# Designing a minibinder for a beta-hydroxyacyl-ACP dehydratase

The target is a beta-hydroxyacyl-ACP dehydratase from Planctomycetota, a member of an enzyme family involved in fatty acid synthesis. The site spans helix, strand and loop residues, many of them aromatic or aliphatic.

Target sequence, possibly one domain of the protein: MRFALVDAVLERSADRIVTIKQVSLAEEYLQDHFPTFPVLPGVFMLEAMVQAARELTRTPEHPRPVLGQVRALKYGHFVKPGDVLRVEIELVARPGEGEADCKARALVLTPERLASGASGAGPASPPPVAASGRFLLRPPRPLHD

Starting binder, 70 residues: DSYLPQPLIDAIVAILKVISDEQLSKKERERRLYKILKDLDKIEPKGKYKGRVEAQVKFNKALARWLLKQ

A model of the two together, with the target as the first chain:
């Protein structure tokens, strides 16, 4: 809740969402509690993917699913202030009540790449993959006394 | 392939499970966060990405401690 990592939704269908996050030094979580961190932490890359997946998969019956099993998570490229993180989520299956099996990746859009797209020329190669993985979203567990 | 070692990735996932689940009891939340801190202490950054791994370990320790105060 304290980390808003979806700035815009670029695409959405029944089984796919694409979001972006502008990475900046002005972010509250970087300035107030964690000053002087020159790259986007891996935990926030995962959280961005989870927030995008939550947007895609939540239902009125299960409005706030939580992170369950995570597998094949890897981090392949740094993300720096000034980059845009492009998050792509695919809903693979709903294996149980309120559950969503999601395939995710986060791509790095550098300022140079974004400027090239503004000129109308497409990029010659795909953007680097900052992070990728597969995870389950599920209903929260009941409270214990 | 991955520039973060698996023990750090496991700690990242564990932190996110705590952040994601607002219904954890205070006792279970604290138990998980203390375990995460112990696991992070065991990581010995080395190799090509030593400095970047060190920075991420320090960041995730700070995040886990901050979460203990919430």

All structures and outcomes here are computed, not measured. Each step alters the parent sequence, meaning the best design so far.

## Step 1: W66F

In the W66F variant, the predicted interaction with the target is preserved. Trp66, in binder helix 3, has no steady partner, whereas phenylalanine touches target Met1. That contact brings no clear advantage, and the change is not kept.

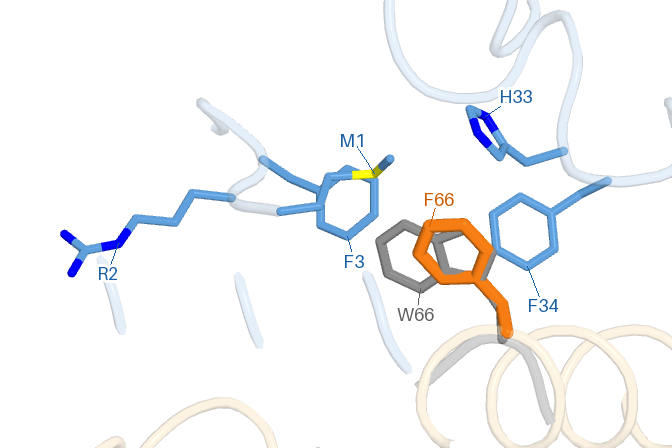
W66F near target Met1, His33 and Phe34, with the old side chain gray, the new one orange and target residues blue. These views use one predicted model apiece and draw its polar contacts as dashes; the text goes by what most predictions agree on, which may be fewer bonds.

## Step 2: R52Y

With R52Y, the binder is predicted to outperform the parent sequence. Arg52 in helix 3 rests against target Phe78. Tyrosine keeps that contact and also reaches target Phe37 and Val39, suggesting that a ring suits these nonpolar loop residues better than a charged chain does. The change is carried forward.

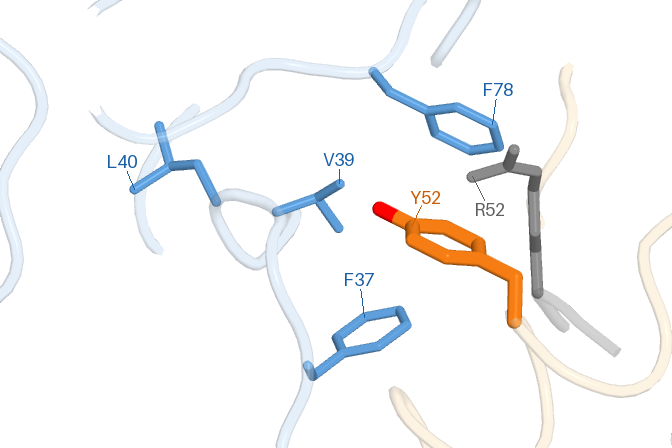
R52Y with target Phe37, Val39 and Phe78.

## Step 3: K46E and Q56D

For modelled binding, K46E with Q56D is beneficial. Binder loop position 46 has no steady target contact before or after. In helix 3, Asp56 retains glutamine's contact with target Phe37 and its hydrogen bond to the Gly42 backbone, but no longer touches Pro41. The contacts do not explain the gain, and neither change can be credited alone. Both are kept.

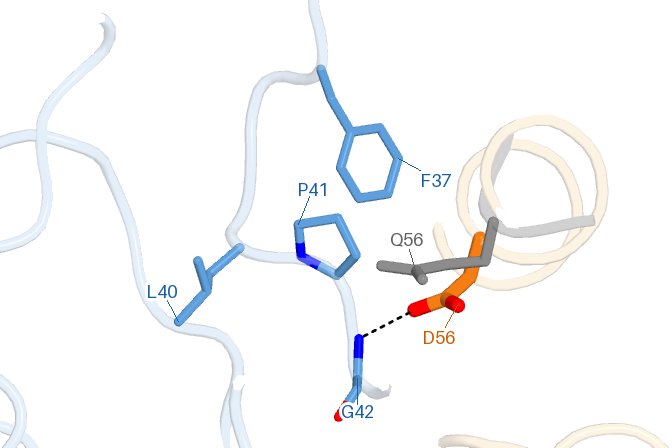
Q56D with target Phe37, Pro41 and Gly42.

## Step 4: F59I

The F59I variant's predicted affinity sinks far below that of the parent sequence. Phe59 in helix 3 nestles among target Phe34, Pro41, Val43 and Phe44. Isoleucine picks up Phe37 but loses Val43 and Phe44, probably because its short, branched chain cannot reach as deep as the ring. Phe59 stays.

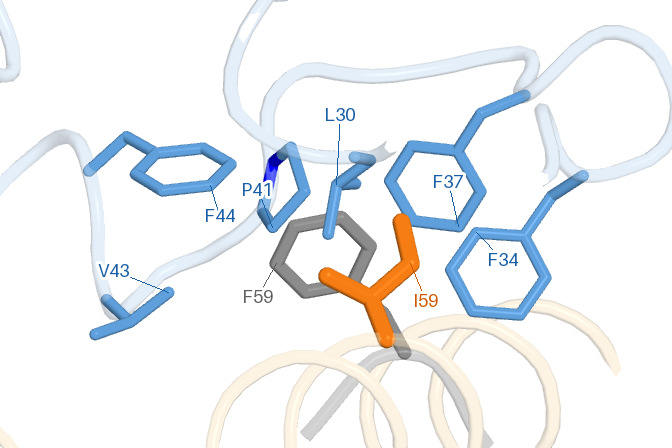
F59I with target Phe34, Phe37, Pro41, Val43 and Phe44.

## Step 5: S20A and F59M

Bearing S20A and F59M, the binder is expected to bind far less strongly. In helix 1, alanine gives up Ser20's hydrogen bonds to target Arg54 and the Leu67 backbone, along with its packing against Val66 and Leu67. Binder Met59 reaches target Tyr29 but loses Val43 and Phe44. Either loss could be responsible, and both changes are discarded.

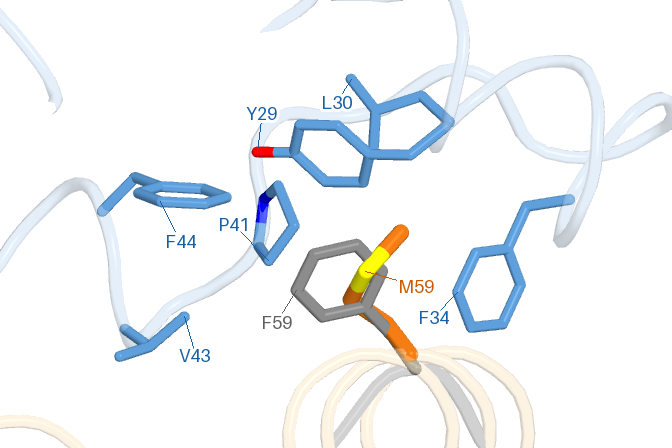
F59M with target Tyr29, Phe34, Val43 and Phe44.

## Step 6: L16A and W66F

In the variant with L16A and W66F, the computed interaction is strengthened. In helix 1, Ala16 keeps target Leu46 but releases Val43 and Glu47, while binder Ile15 now meets Val43. Phe66 touches target Met1, His33 and Phe34, as Trp66 does in this parent.

A smaller residue at 16 may let the helix settle differently. However, W66F was tried alone only in an earlier parent, so the credit cannot be divided. Both changes are carried forward.

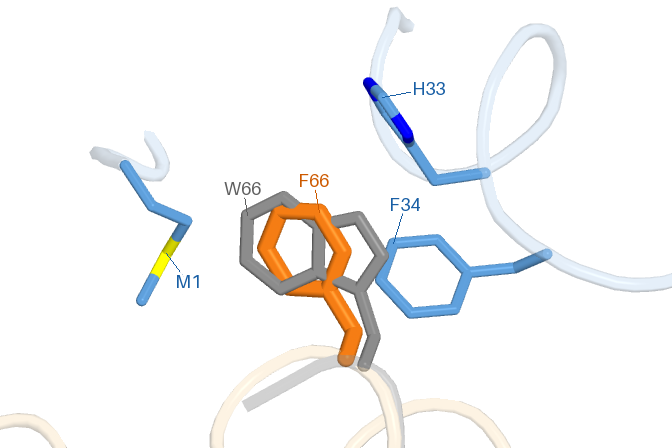
W66F with target Met1, His33 and Phe34.

## Step 7: Q23I and D56E

With Q23I and D56E, the binder is predicted to match the parent sequence. Binder loop residue 23 touches target Pro140 either way. The longer Glu56 preserves the hydrogen bond to target Gly42 and adds contact with Pro41, so either acid appears to fit. Neither change is kept.

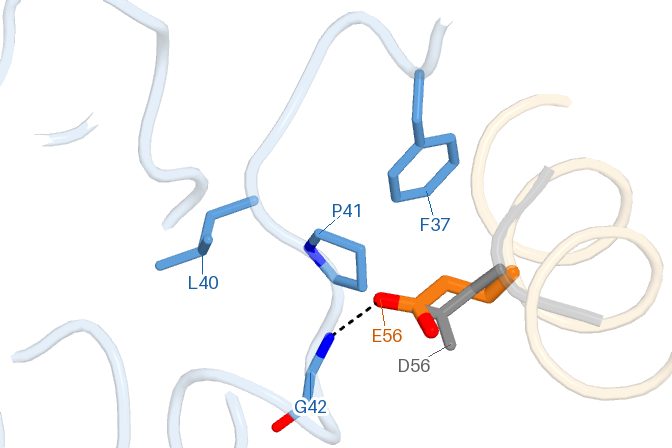
D56E with target Phe37, Pro41 and Gly42.

## Step 8: Q70N

For predicted binding, Q70N is inconsequential. The binder's terminal glutamine only grazes target Met1, and the shorter asparagine has no steady partner, so there seems little to lose. Gln70 remains.

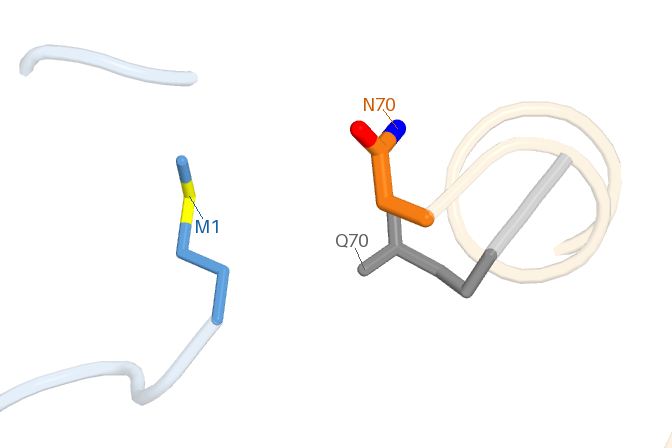
Q70N with target Met1.

## Step 9: A55Y and A62K

With A55Y and A62K, both in helix 3, computed affinity stays about level. Tyr55 trades alanine's contact with target Phe37 for Phe34, Pro38 and Val39, while Lys62 meets target Phe34 in place of Pro35. Losses elsewhere, including binder Leu63's contact with target Phe3, may offset the added packing. The parent sequence stands.

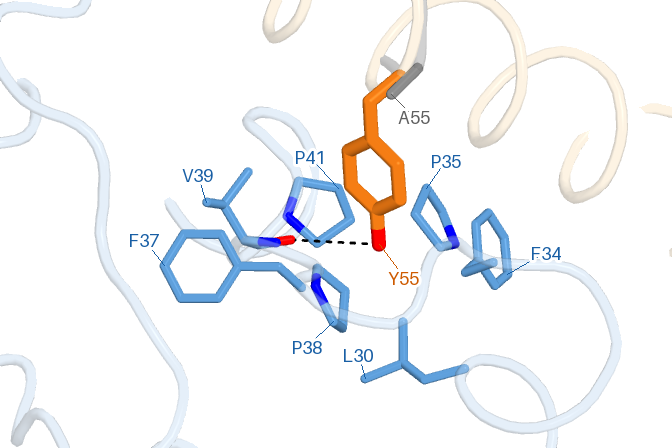
A55Y with target Phe34, Phe37, Pro38 and Val39.

## Step 10: D21V and F59L

Carrying D21V and F59L, the binder is modelled to bind less strongly. Binder loop position 21 still touches target Val66. Leu59 misses target Val43 and Phe44, and binder Asp56 loses its hydrogen bond to Gly42. The resemblance to F59I points to the missing ring, although D21V may contribute. Both changes are dropped.

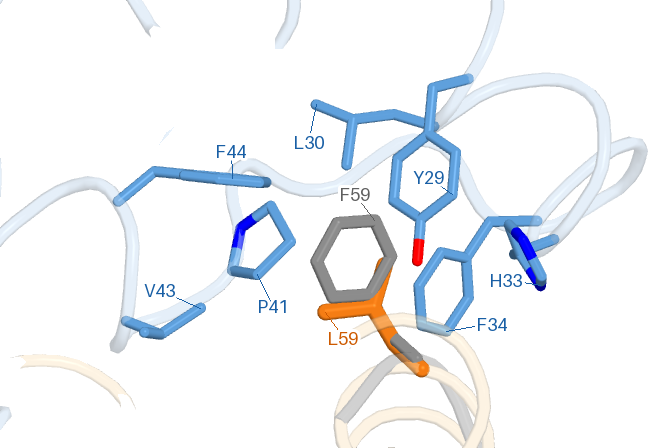
F59L with target Phe34, Pro41, Val43 and Phe44.

## Step 11: Y52T and L63R

In the variant with Y52T and L63R, the predicted interaction is greatly weakened. Thr52 keeps target Phe78 but loses Val39. In helix 3, Arg63 gives up leucine's contacts with target Phe34 and Val43, while forming a salt bridge with Glu47 and a hydrogen bond to the Met1 backbone. These polar bonds may not repay the lost packing and the cost of drawing a charge out of water. Neither change is kept.

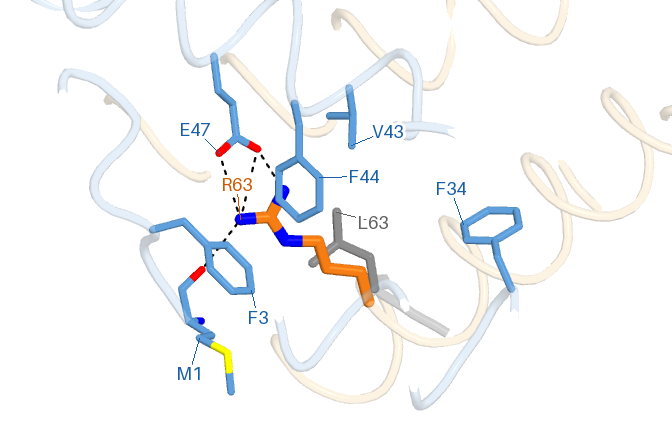
L63R with target Met1, Phe3, Phe34, Val43 and Glu47.

## Step 12: D1L and A55W

Given D1L and A55W, the binder is expected to rival the parent sequence without surpassing it. Its first residue only brushes target Tyr75 and Gly76 in either form. Trp55 keeps target Phe37 and adds Pro38, Val39 and Pro41, but binder Leu63 and Phe66 lose target Phe34. Bulk here seems to redistribute packing, and the changes are set aside.

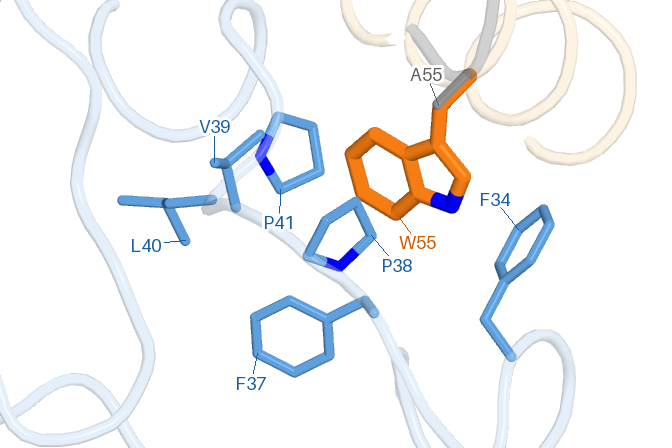
A55W with target Phe37, Pro38, Val39 and Pro41.

## Step 13: L67I

For computed binding, L67I makes little difference. Neither isomer at this helix 3 position makes steady contact with the target, which probably explains the tolerance. Leu67 stays.

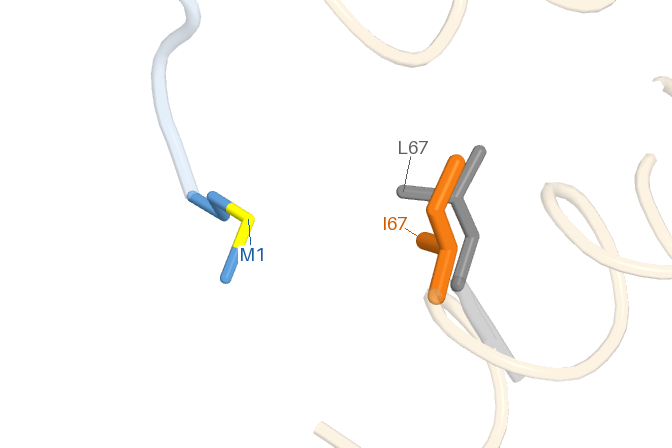
L67I with target Met1.

## Step 14: I19L

The I19L variant's predicted affinity stays level with that of the parent sequence. Ile19 in helix 1 skims target Phe3 and Glu47, and leucine lies more fully against both. Binder Asp56 meanwhile loses target Phe37, perhaps cancelling any gain. The change is not adopted.

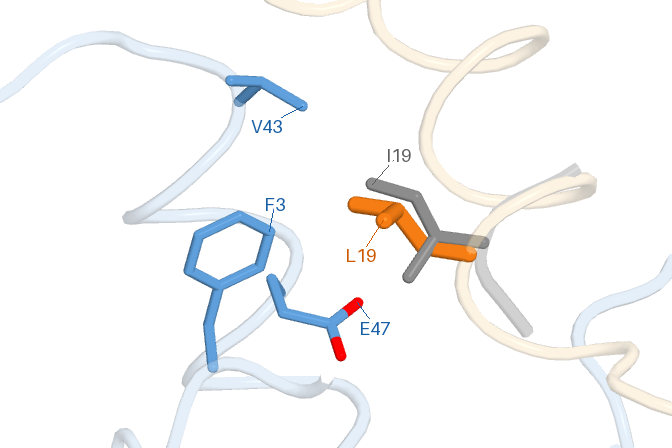
I19L with target Phe3, Val43 and Glu47.

## Step 15: L4A and K58L

Bearing L4A and K58L, the binder is predicted to bind with much the same strength. In its opening loop, Ala4 still reaches target Tyr75. In helix 3, Leu58 loses lysine's faint contact with target Pro35. Binder Asp56 also loses its hydrogen bond to Gly42, suggesting that this bond is not indispensable. The parent sequence is retained.

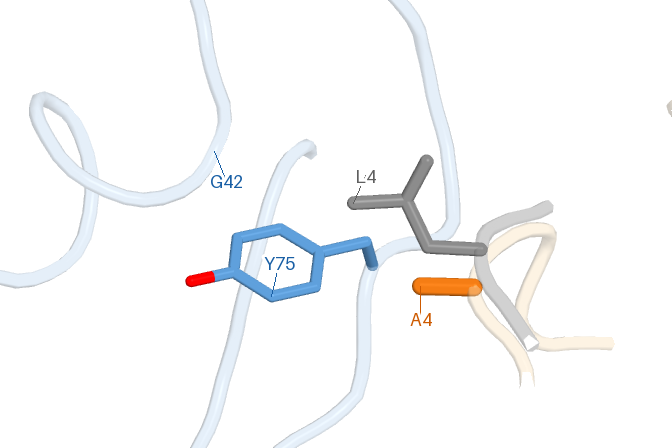
L4A with target Gly42 and Tyr75.

## Step 16: K17Y and D56L

In the variant with K17Y and D56L, the modelled interaction is weakened. In helix 1, Tyr17 keeps target Leu67, adds Gly68 and Val70, and hydrogen-bonds to the Val70 backbone. Leu56 touches target Pro41 but loses Phe37 and the bond to Gly42, while binder Phe59 loses Val43. A nonpolar side chain may sit poorly beside the target backbone, though the two effects cannot be separated. Neither change is kept.

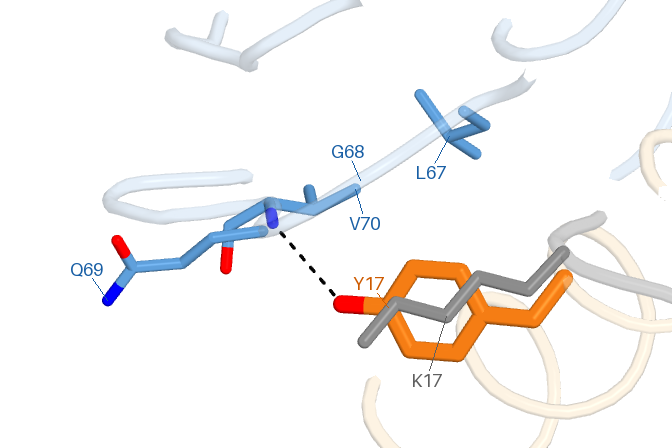
K17Y with target Leu67, Gly68 and Val70.

## The resulting design

The best design carries L16A, K46E, R52Y, Q56D and W66F, and is predicted to bind far better than the starting binder, with a confidently modelled interface.

Final sequence: DSYLPQPLIDAIVAIAKVISDEQLSKKERERRLYKILKDLDKIEPEGKYKGYVEADVKFNKALARFLLKQ

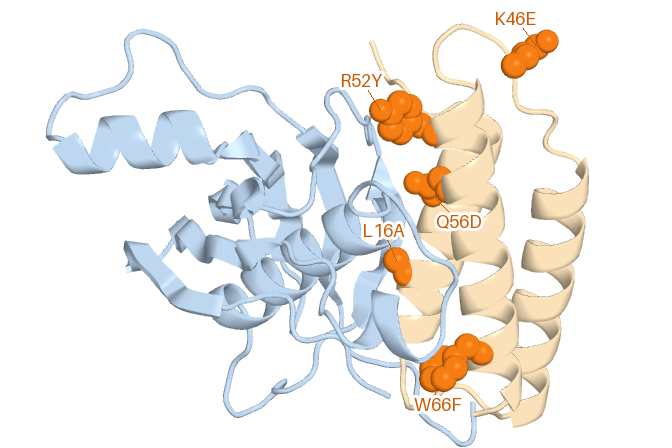
The final complex, with the target pale blue, the binder pale orange and side chains that differ from the start as orange spheres.

## What this target wants

The predictions favor a nonpolar face on binder helix 3. Its clearest need is phenylalanine at 59, reaching target Val43 and Phe44. Tyrosine at 52 covers target Val39 and Phe78, while leucine at 63 and an aromatic residue at 66 extend the face toward the target's amino terminus. Aspartate or glutamate suits position 56, beside the target's Gly42 backbone.

On binder helix 1, the favored design has a small residue at 16 and a hydrogen-bonding serine at 20. Binder Tyr3, Ile9, Ile12 and Val13 supply further packing, and Glu22 pairs with target Arg64, although none of these five was varied.

The predictions argue against aliphatic replacements for Phe59. Less certainly, because they come from paired changes, they also disfavor alanine at 20, threonine at 52, leucine at 56 and arginine at 63. Added contact alone, as with large rings at 55, is no reason to expect tighter binding.